Mutating a nanobody against a GntR family regulator

The surface this nanobody covers is formed by two helices and the loop between them, with charged side chains set around a hydrophobic patch. It belongs to a bacterial GntR family transcriptional regulator found in a cluster with a beta-lactamase.

Target sequence: MRPAYMRIRDQIKNEIDQEIWKIGERLPSERDLSETFQVSRMTLRQAISLLVEDGVLERRVGSGTFVASTRVQEK

Starting nanobody: QVQLVESGGGLVQAGGSLRLSCAASGRTSGLAAMGWYRQAPGKQRELVAAIVKLVGPQYGDFVKGRFTISRGNAKNTVYLQMNSLSVEDTAVYYCAAKDRGETFSSSVGVDDMDYWGQGTQVTVSS

In silico complex, binder last:
Amino acid sequence: MRPAYMRIRDQIKNEIDQEIWKIGERLPSERDLSETFQVSRMTLRQAISLLVEDGVLERRVGSGTFVASTRVQEK
Amino acid sequence: QVQLVESGGGLVQAGGSLRLSCAASGRTSGLAAMGWYRQAPGKQRELVAAIVKLVGPQYGDFVKGRFTISRGNAKNTVYLQMNSLSVEDTAVYYCAAKDRGETFSSSVGVDDMDYWGQGTQVTVSS
Repeated sequence: MRPAYMRIRDQIKNEIDQEIWKIGERLPSERDLSETFQVSRMTLRQAISLLVEDGVLERRVGSGTFVASTRVQEK
Repeated sequence: QVQLVESGGGLVQAGGSLRLSCAASGRTSGLAAMGWYRQAPGKQRELVAAIVKLVGPQYGDFVKGRFTISRGNAKNTVYLQMNSLSVEDTAVYYCAAKDRGETFSSSVGVDDMDYWGQGTQVTVSS
């Protein structure tokens, strides 16, 4: 039994790791994502924020959220 | 702009298994879903299984755990493992894919799909 935000974070990360979403690809809006996962906007935003903090996603103001290009290994 | 090629169909005895594959080519980077639909003689085309980005697999009610959809290592390939086949599963099976569009949607009805393969015949004998 995992919190919804962790399940959502893991689902998105796994699809990025499997290259289902390509580097630089724009994710759906937070509204569309919350509807897709059937969760509150707050829960979805928590999941997205964790992925941004981990460098998996990046936010571009006015443009949306994108798969981060820094996944081409700095570590 | 996206081409879908099915393979794996054929004749199988009731109770048997088949594995269908679908390879997508062309401009596949924007696809939101890929899946399988079937049409038996005299019936309308219906969802068998689809993999939808972020949501995962979705199945038609008649599948009842007998079929499993999966992605291949080549990201543009999907498989349908069909077990416990019966005569009622006899149909042409079509691969289909859906563009993401401007507003993301997880729907995978027949009318939601943008690209279709030519179909592969599955015939189940008793």

Every structure and binding outcome here comes from computational prediction, and none is measured. Residues are numbered sequentially along each chain, without an antibody numbering scheme. All mutations are in the binder, and each trial is compared with the working design, the best one so far.

How does L54I compare with the starting design? In CDR2, L54 rests against target W21 and F37, and its backbone hydrogen-bonds to target E15. Binding is predicted to be impaired, so leucine stays. No reliable pose emerges, suggesting that shape matters here as well as hydrophobicity.

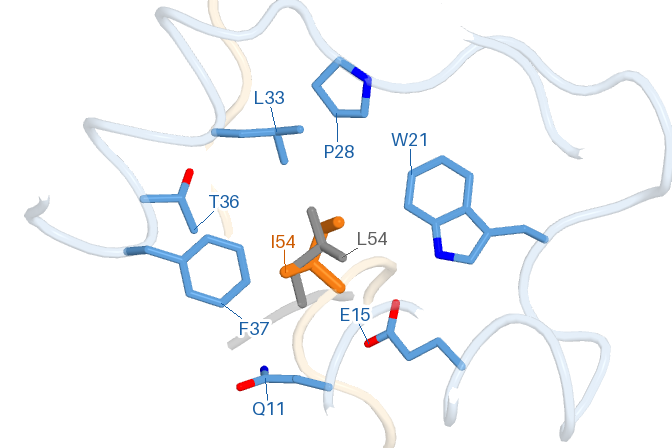
L54I near target E15, W21 and F37, with the old side chain gray, the new one orange and target residues blue. The close-ups each come from a single predicted structure, whose polar contacts are dashed; the text follows the consensus of the predictions, so the two can differ.

What happens to affinity with T103R, at a CDR3 position that only grazes target D32? Predicted affinity rises, and the mutation is kept. Arginine forms salt bridges with target D32 and E35, which probably outweigh the like charge of nearby target R31 and the loss of binder F104's packing against D32.

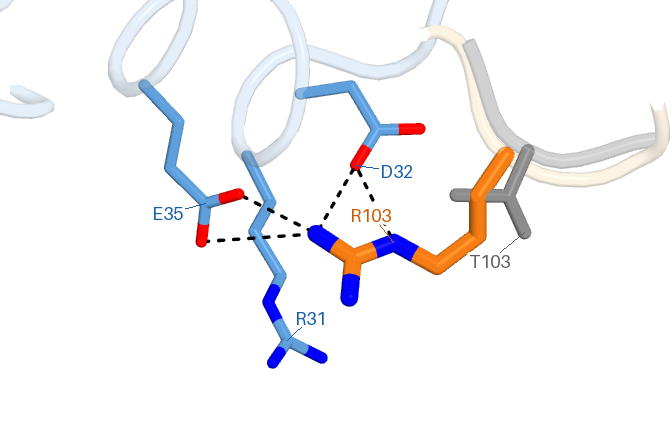
T103R near target R31, D32 and E35.

Could F104H strengthen binding? In CDR3, F104 lies against target P28 and T36, with a backbone hydrogen bond to target D32. No, predicted binding weakens, and phenylalanine stays. Histidine makes the same contacts, but its smaller, more polar ring may suit this patch less well.

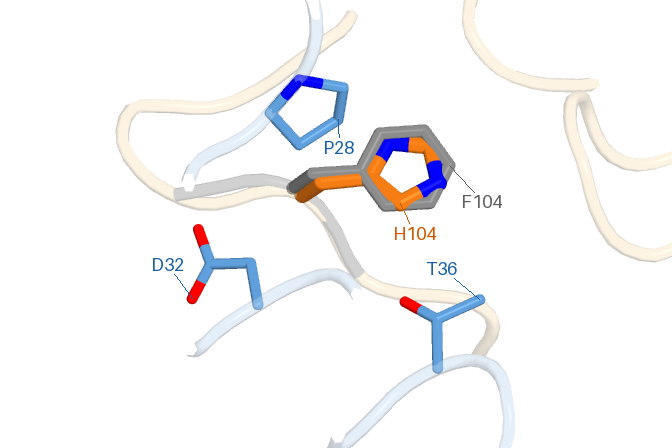
F104H near target P28, D32 and T36.

How does S29R+K53S+L54F+R103K fare? S29 in CDR1 brushes target E25, while K53 in CDR2 forms a salt bridge with it and leans on target I20 and W21. L54 meets target W21 and F37, and R103 pairs with target D32 and E35. Predicted binding is greatly impaired, and the set is dropped. The model finds no convincing pose, and no single mutation can be blamed.

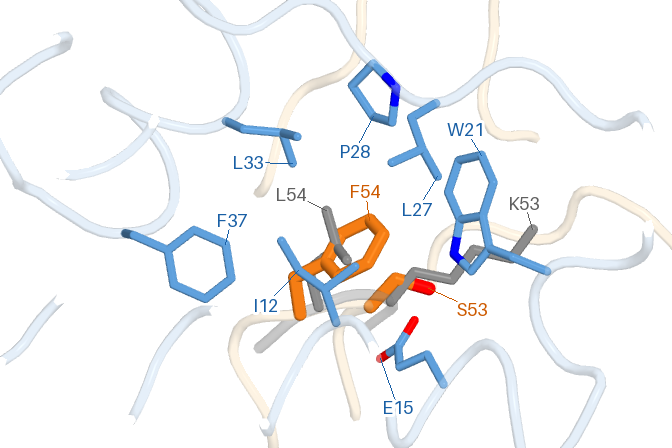
L54F and K53S near target E15, W21 and F37.

What does V52R do to affinity, given that this CDR2 valine hardly reaches target E15? Computed affinity rises, and arginine joins the working design. It too only grazes E15, and binder L54 loses a backbone hydrogen bond to target Q11, so the contacts do not explain the gain.

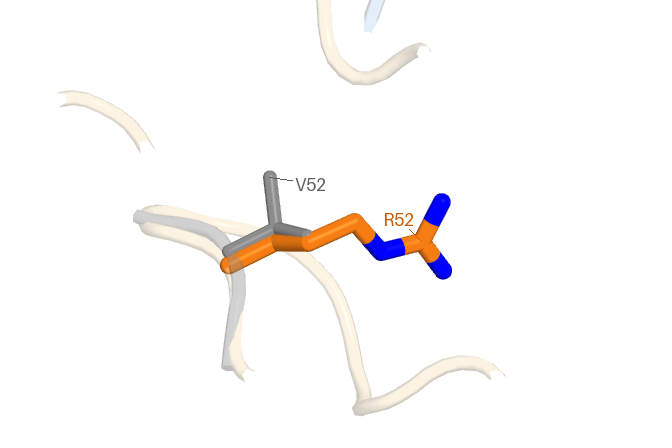
V52R, with no target residue close enough to be drawn.

Could F104Y improve binding, where phenylalanine now sits against target P28 and D32? No, predicted binding drops sharply, and the mutation is discarded. Tyrosine retains those contacts and adds target T36, while binder R100 gains a hydrogen bond to the backbone of target L27. The contacts leave the drop unexplained, though the extra hydroxyl may be hard to accommodate.

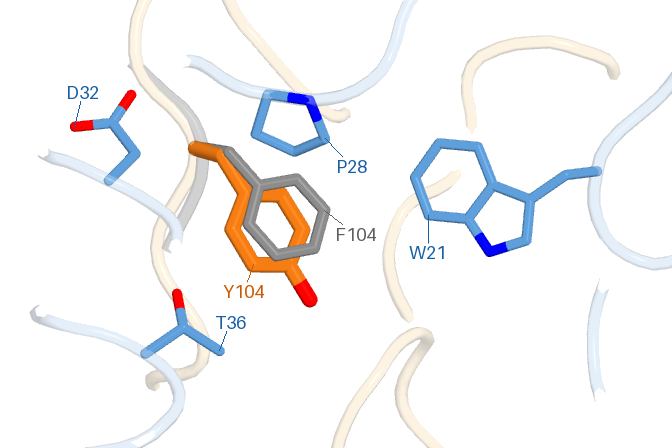
F104Y near target W21, P28, D32 and T36.

How does V55Y, which replaces a CDR2 valine resting on target T36, compare with the working design? Binding is predicted to be much poorer, so valine stays. Tyrosine both touches and hydrogen-bonds to T36, binder L54 regains its bond to target Q11, and binder F104 reaches target W21. Added contacts evidently do not guarantee a better prediction.

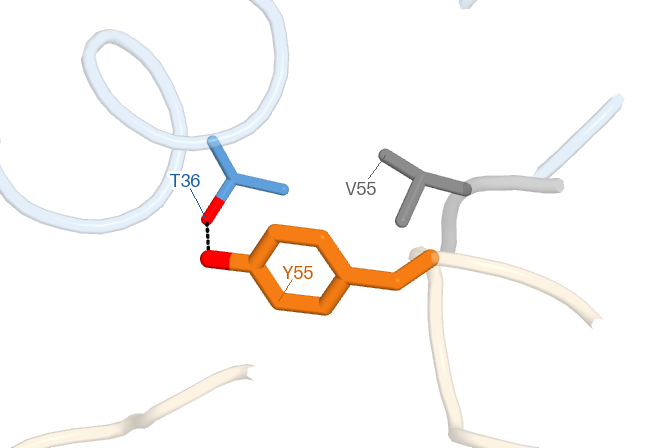
V55Y near target T36.

What happens to affinity with R52H+L54T+R100K+R103H? R52 grazes target E15, L54 covers target W21 and F37, and R103 pairs with target D32 and E35. R100 in CDR3 forms a salt bridge with target E25 and a hydrogen bond to the backbone of target R26. Predicted affinity falls steeply, and none is kept. There is no dependable pose; lost packing and charge pairing are plausible causes but cannot be separated.

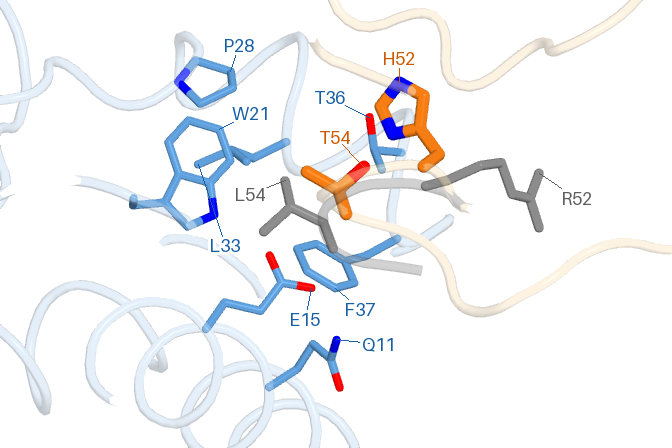
L54T and R52H laid onto the earlier design's pose, near target E15, W21 and F37.

Could V55Y+Q58V+R100M+S105N boost binding? V55 touches target T36, and R100 pairs with target E25 while lying near the positive target R26. Q58 in CDR2 and S105 in CDR3 make no lasting contact. Yes, predicted binding improves, and all four are carried forward. M100 settles against target W21, Y55 hydrogen-bonds to T36, and V58 and N105 still lack steady partners. The backbones of binder G30 and L54 gain hydrogen bonds to target E25 and Q11, respectively. Replacing a charge near R26 with hydrophobic packing may help, but no mutation can take sole credit. Since V55Y alone does badly, its companions appear to offset or alter its effect.

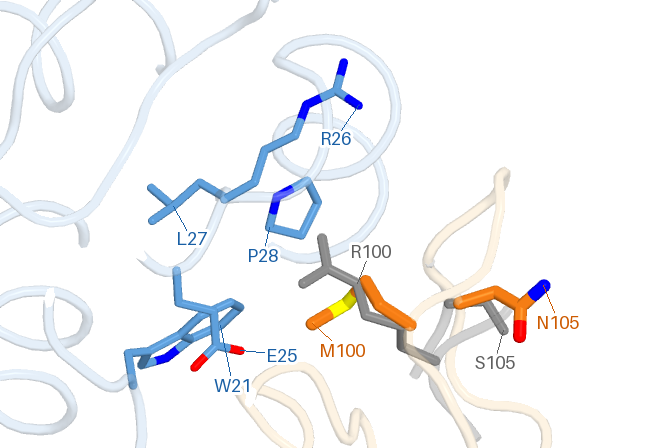
R100M and S105N near target W21, E25 and R26.

How does L54F fare alone, with leucine now nestled against target E15, W21 and F37? Predicted binding is severely impaired, and leucine is retained. The binder cannot be placed with confidence, perhaps because the rigid ring fits poorly in the space leucine fills.

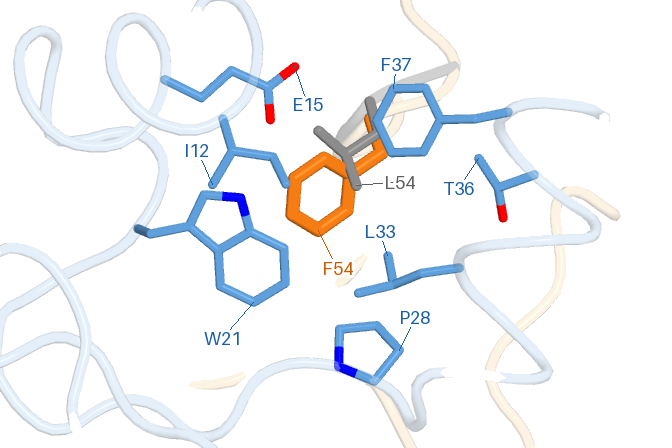
L54F near target E15, W21, L33 and F37.

What does E102D do to affinity, when this CDR3 glutamate scarcely meets target D32? Computed affinity falls sharply, so glutamate stays. No reliable pose remains, and so faint an original contact does not explain the cost of shortening the side chain.

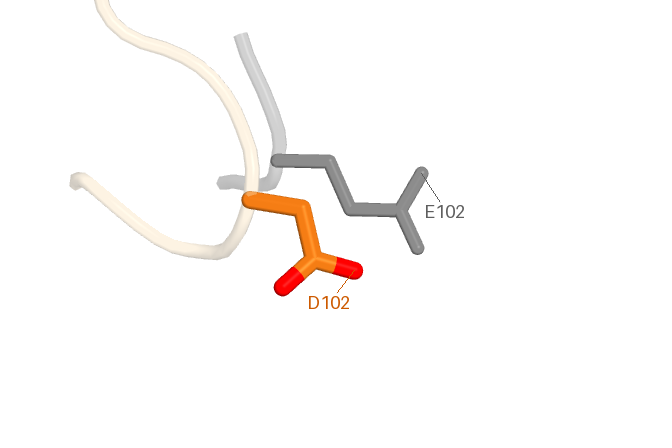
E102D laid onto the earlier design's pose, with no target residue close enough to be drawn.

Could K53I tighten binding, given that lysine lies along target I20 and W21 and pairs with target E25? No, binding is predicted to be far weaker, and lysine stays. The pose becomes uncertain. Lysine probably does two jobs, packing with its carbon chain and pairing with its charged tip, and isoleucine cannot do the second.

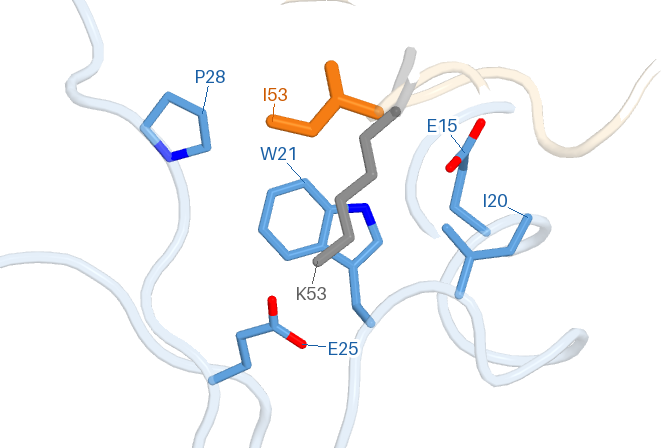
K53I near target I20, W21 and E25.

How does S29R+Y55F+E102G+F104L compare? S29 skims target K22 and E25, Y55 hydrogen-bonds to target T36, E102 grazes target D32, and F104 covers target P28, D32 and T36. Predicted binding is much worse, and the set is rejected. No trustworthy pose is found. The lost hydroxyl, a looser CDR3 or the missing ring at 104 could each contribute.

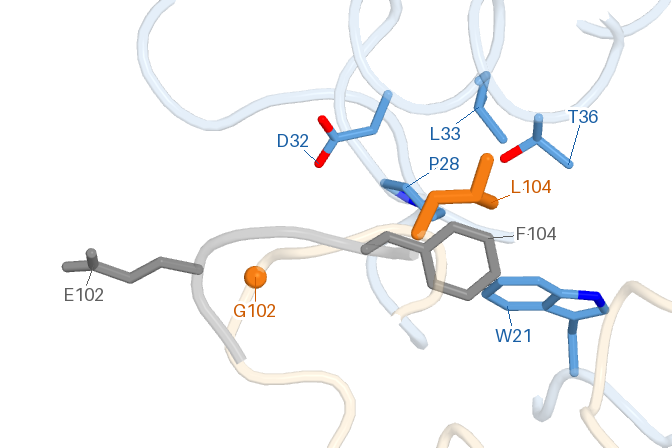
F104L and E102G laid onto the earlier design's pose, near target P28, D32 and T36.

What happens to affinity when F104M replaces the ring lying on target P28, D32 and T36? Predicted affinity falls a long way, and phenylalanine is kept. The variant has no convincing pose, suggesting that a flexible hydrophobic chain cannot stand in for a flat, nonpolar ring.

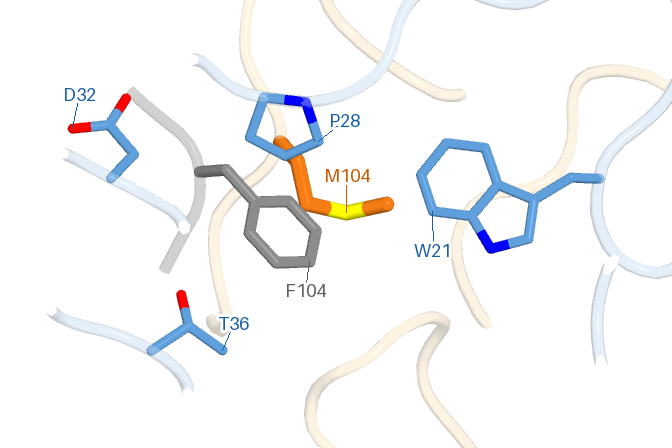
F104M near target W21, P28, D32 and T36.

Could L54Q enhance binding? Leucine contacts target E15, W21 and F37, and its backbone bonds to target Q11 and E15. No, modelled binding is far weaker, and the working design is unchanged. No dependable pose emerges; a polar amide is probably a poor partner for the two aromatic side chains.

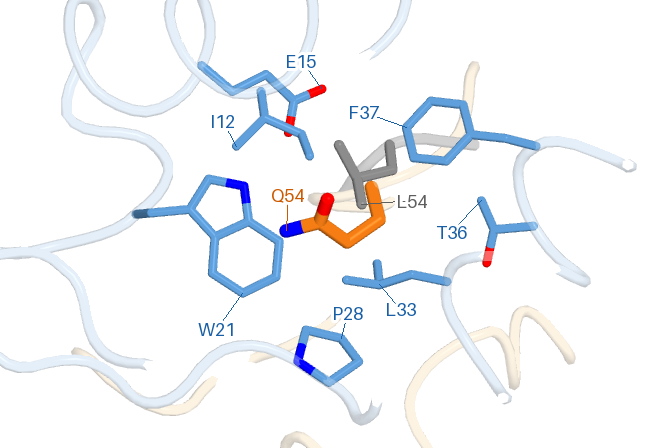
L54Q laid onto the earlier design's pose, near target E15, W21 and F37.

How does G30D fare, where the backbone of this CDR1 glycine hydrogen-bonds to target E25? Binding is predicted to be impaired, so glycine stays. Aspartate makes no stable contact, and binder N76 loses its hydrogen bond to target K22. Repulsion from E25 or a change in loop shape may be responsible.

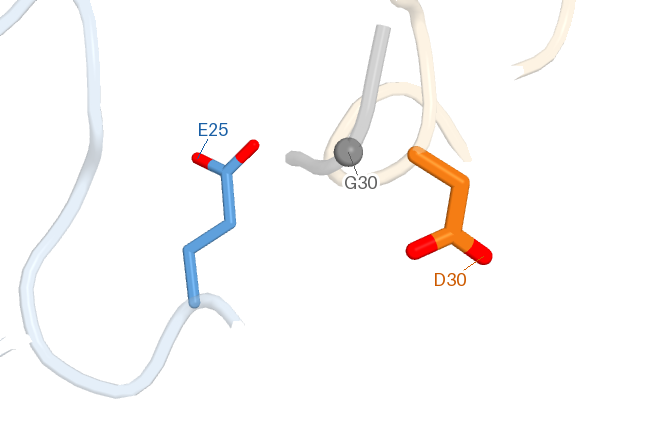
G30D near target E25.

The best design overall carries V52R+V55Y+Q58V+R100M+T103R+S105N. It is predicted to bind far better than the start, with moderate confidence in the modelled interface.

Final sequence: QVQLVESGGGLVQAGGSLRLSCAASGRTSGLAAMGWYRQAPGKQRELVAAIRKLYGPVYGDFVKGRFTISRGNAKNTVYLQMNSLSVEDTAVYYCAAKDMGERFNSSVGVDDMDYWGQGTQVTVSS

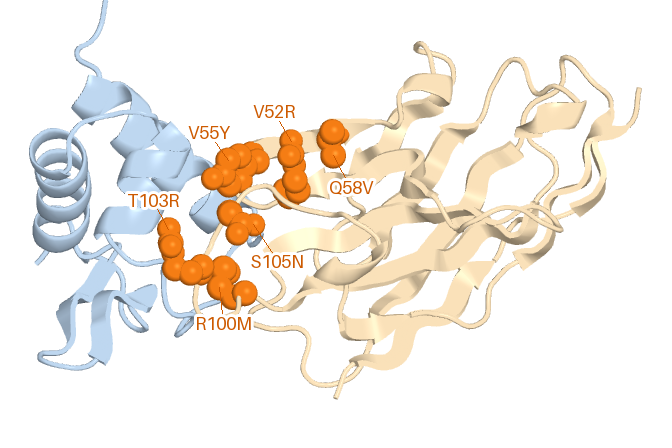
The final complex, with the target pale blue, the binder pale orange and side chains that differ from the start as orange spheres.

The predictions favor a binder with closely fitted hydrophobic side chains flanked by positive charges. In CDR2, that means leucine at 54 against target W21 and F37, and lysine at 53 reaching target E25. In CDR3, it means phenylalanine at 104 over target P28, D32 and T36, and arginine at 103 paired with target D32 and E35. They also favor keeping binder G30, R52 and E102, although contacts do not explain the last two. Binder Y55 and M100 add contacts with target T36 and W21 but are supported only as a set with V58 and N105. The changes to avoid are reshaping 54 or making it polar, altering the ring at 104, replacing the lysine at 53 with a branched hydrophobic residue, and placing an acid at 30 beside target E25.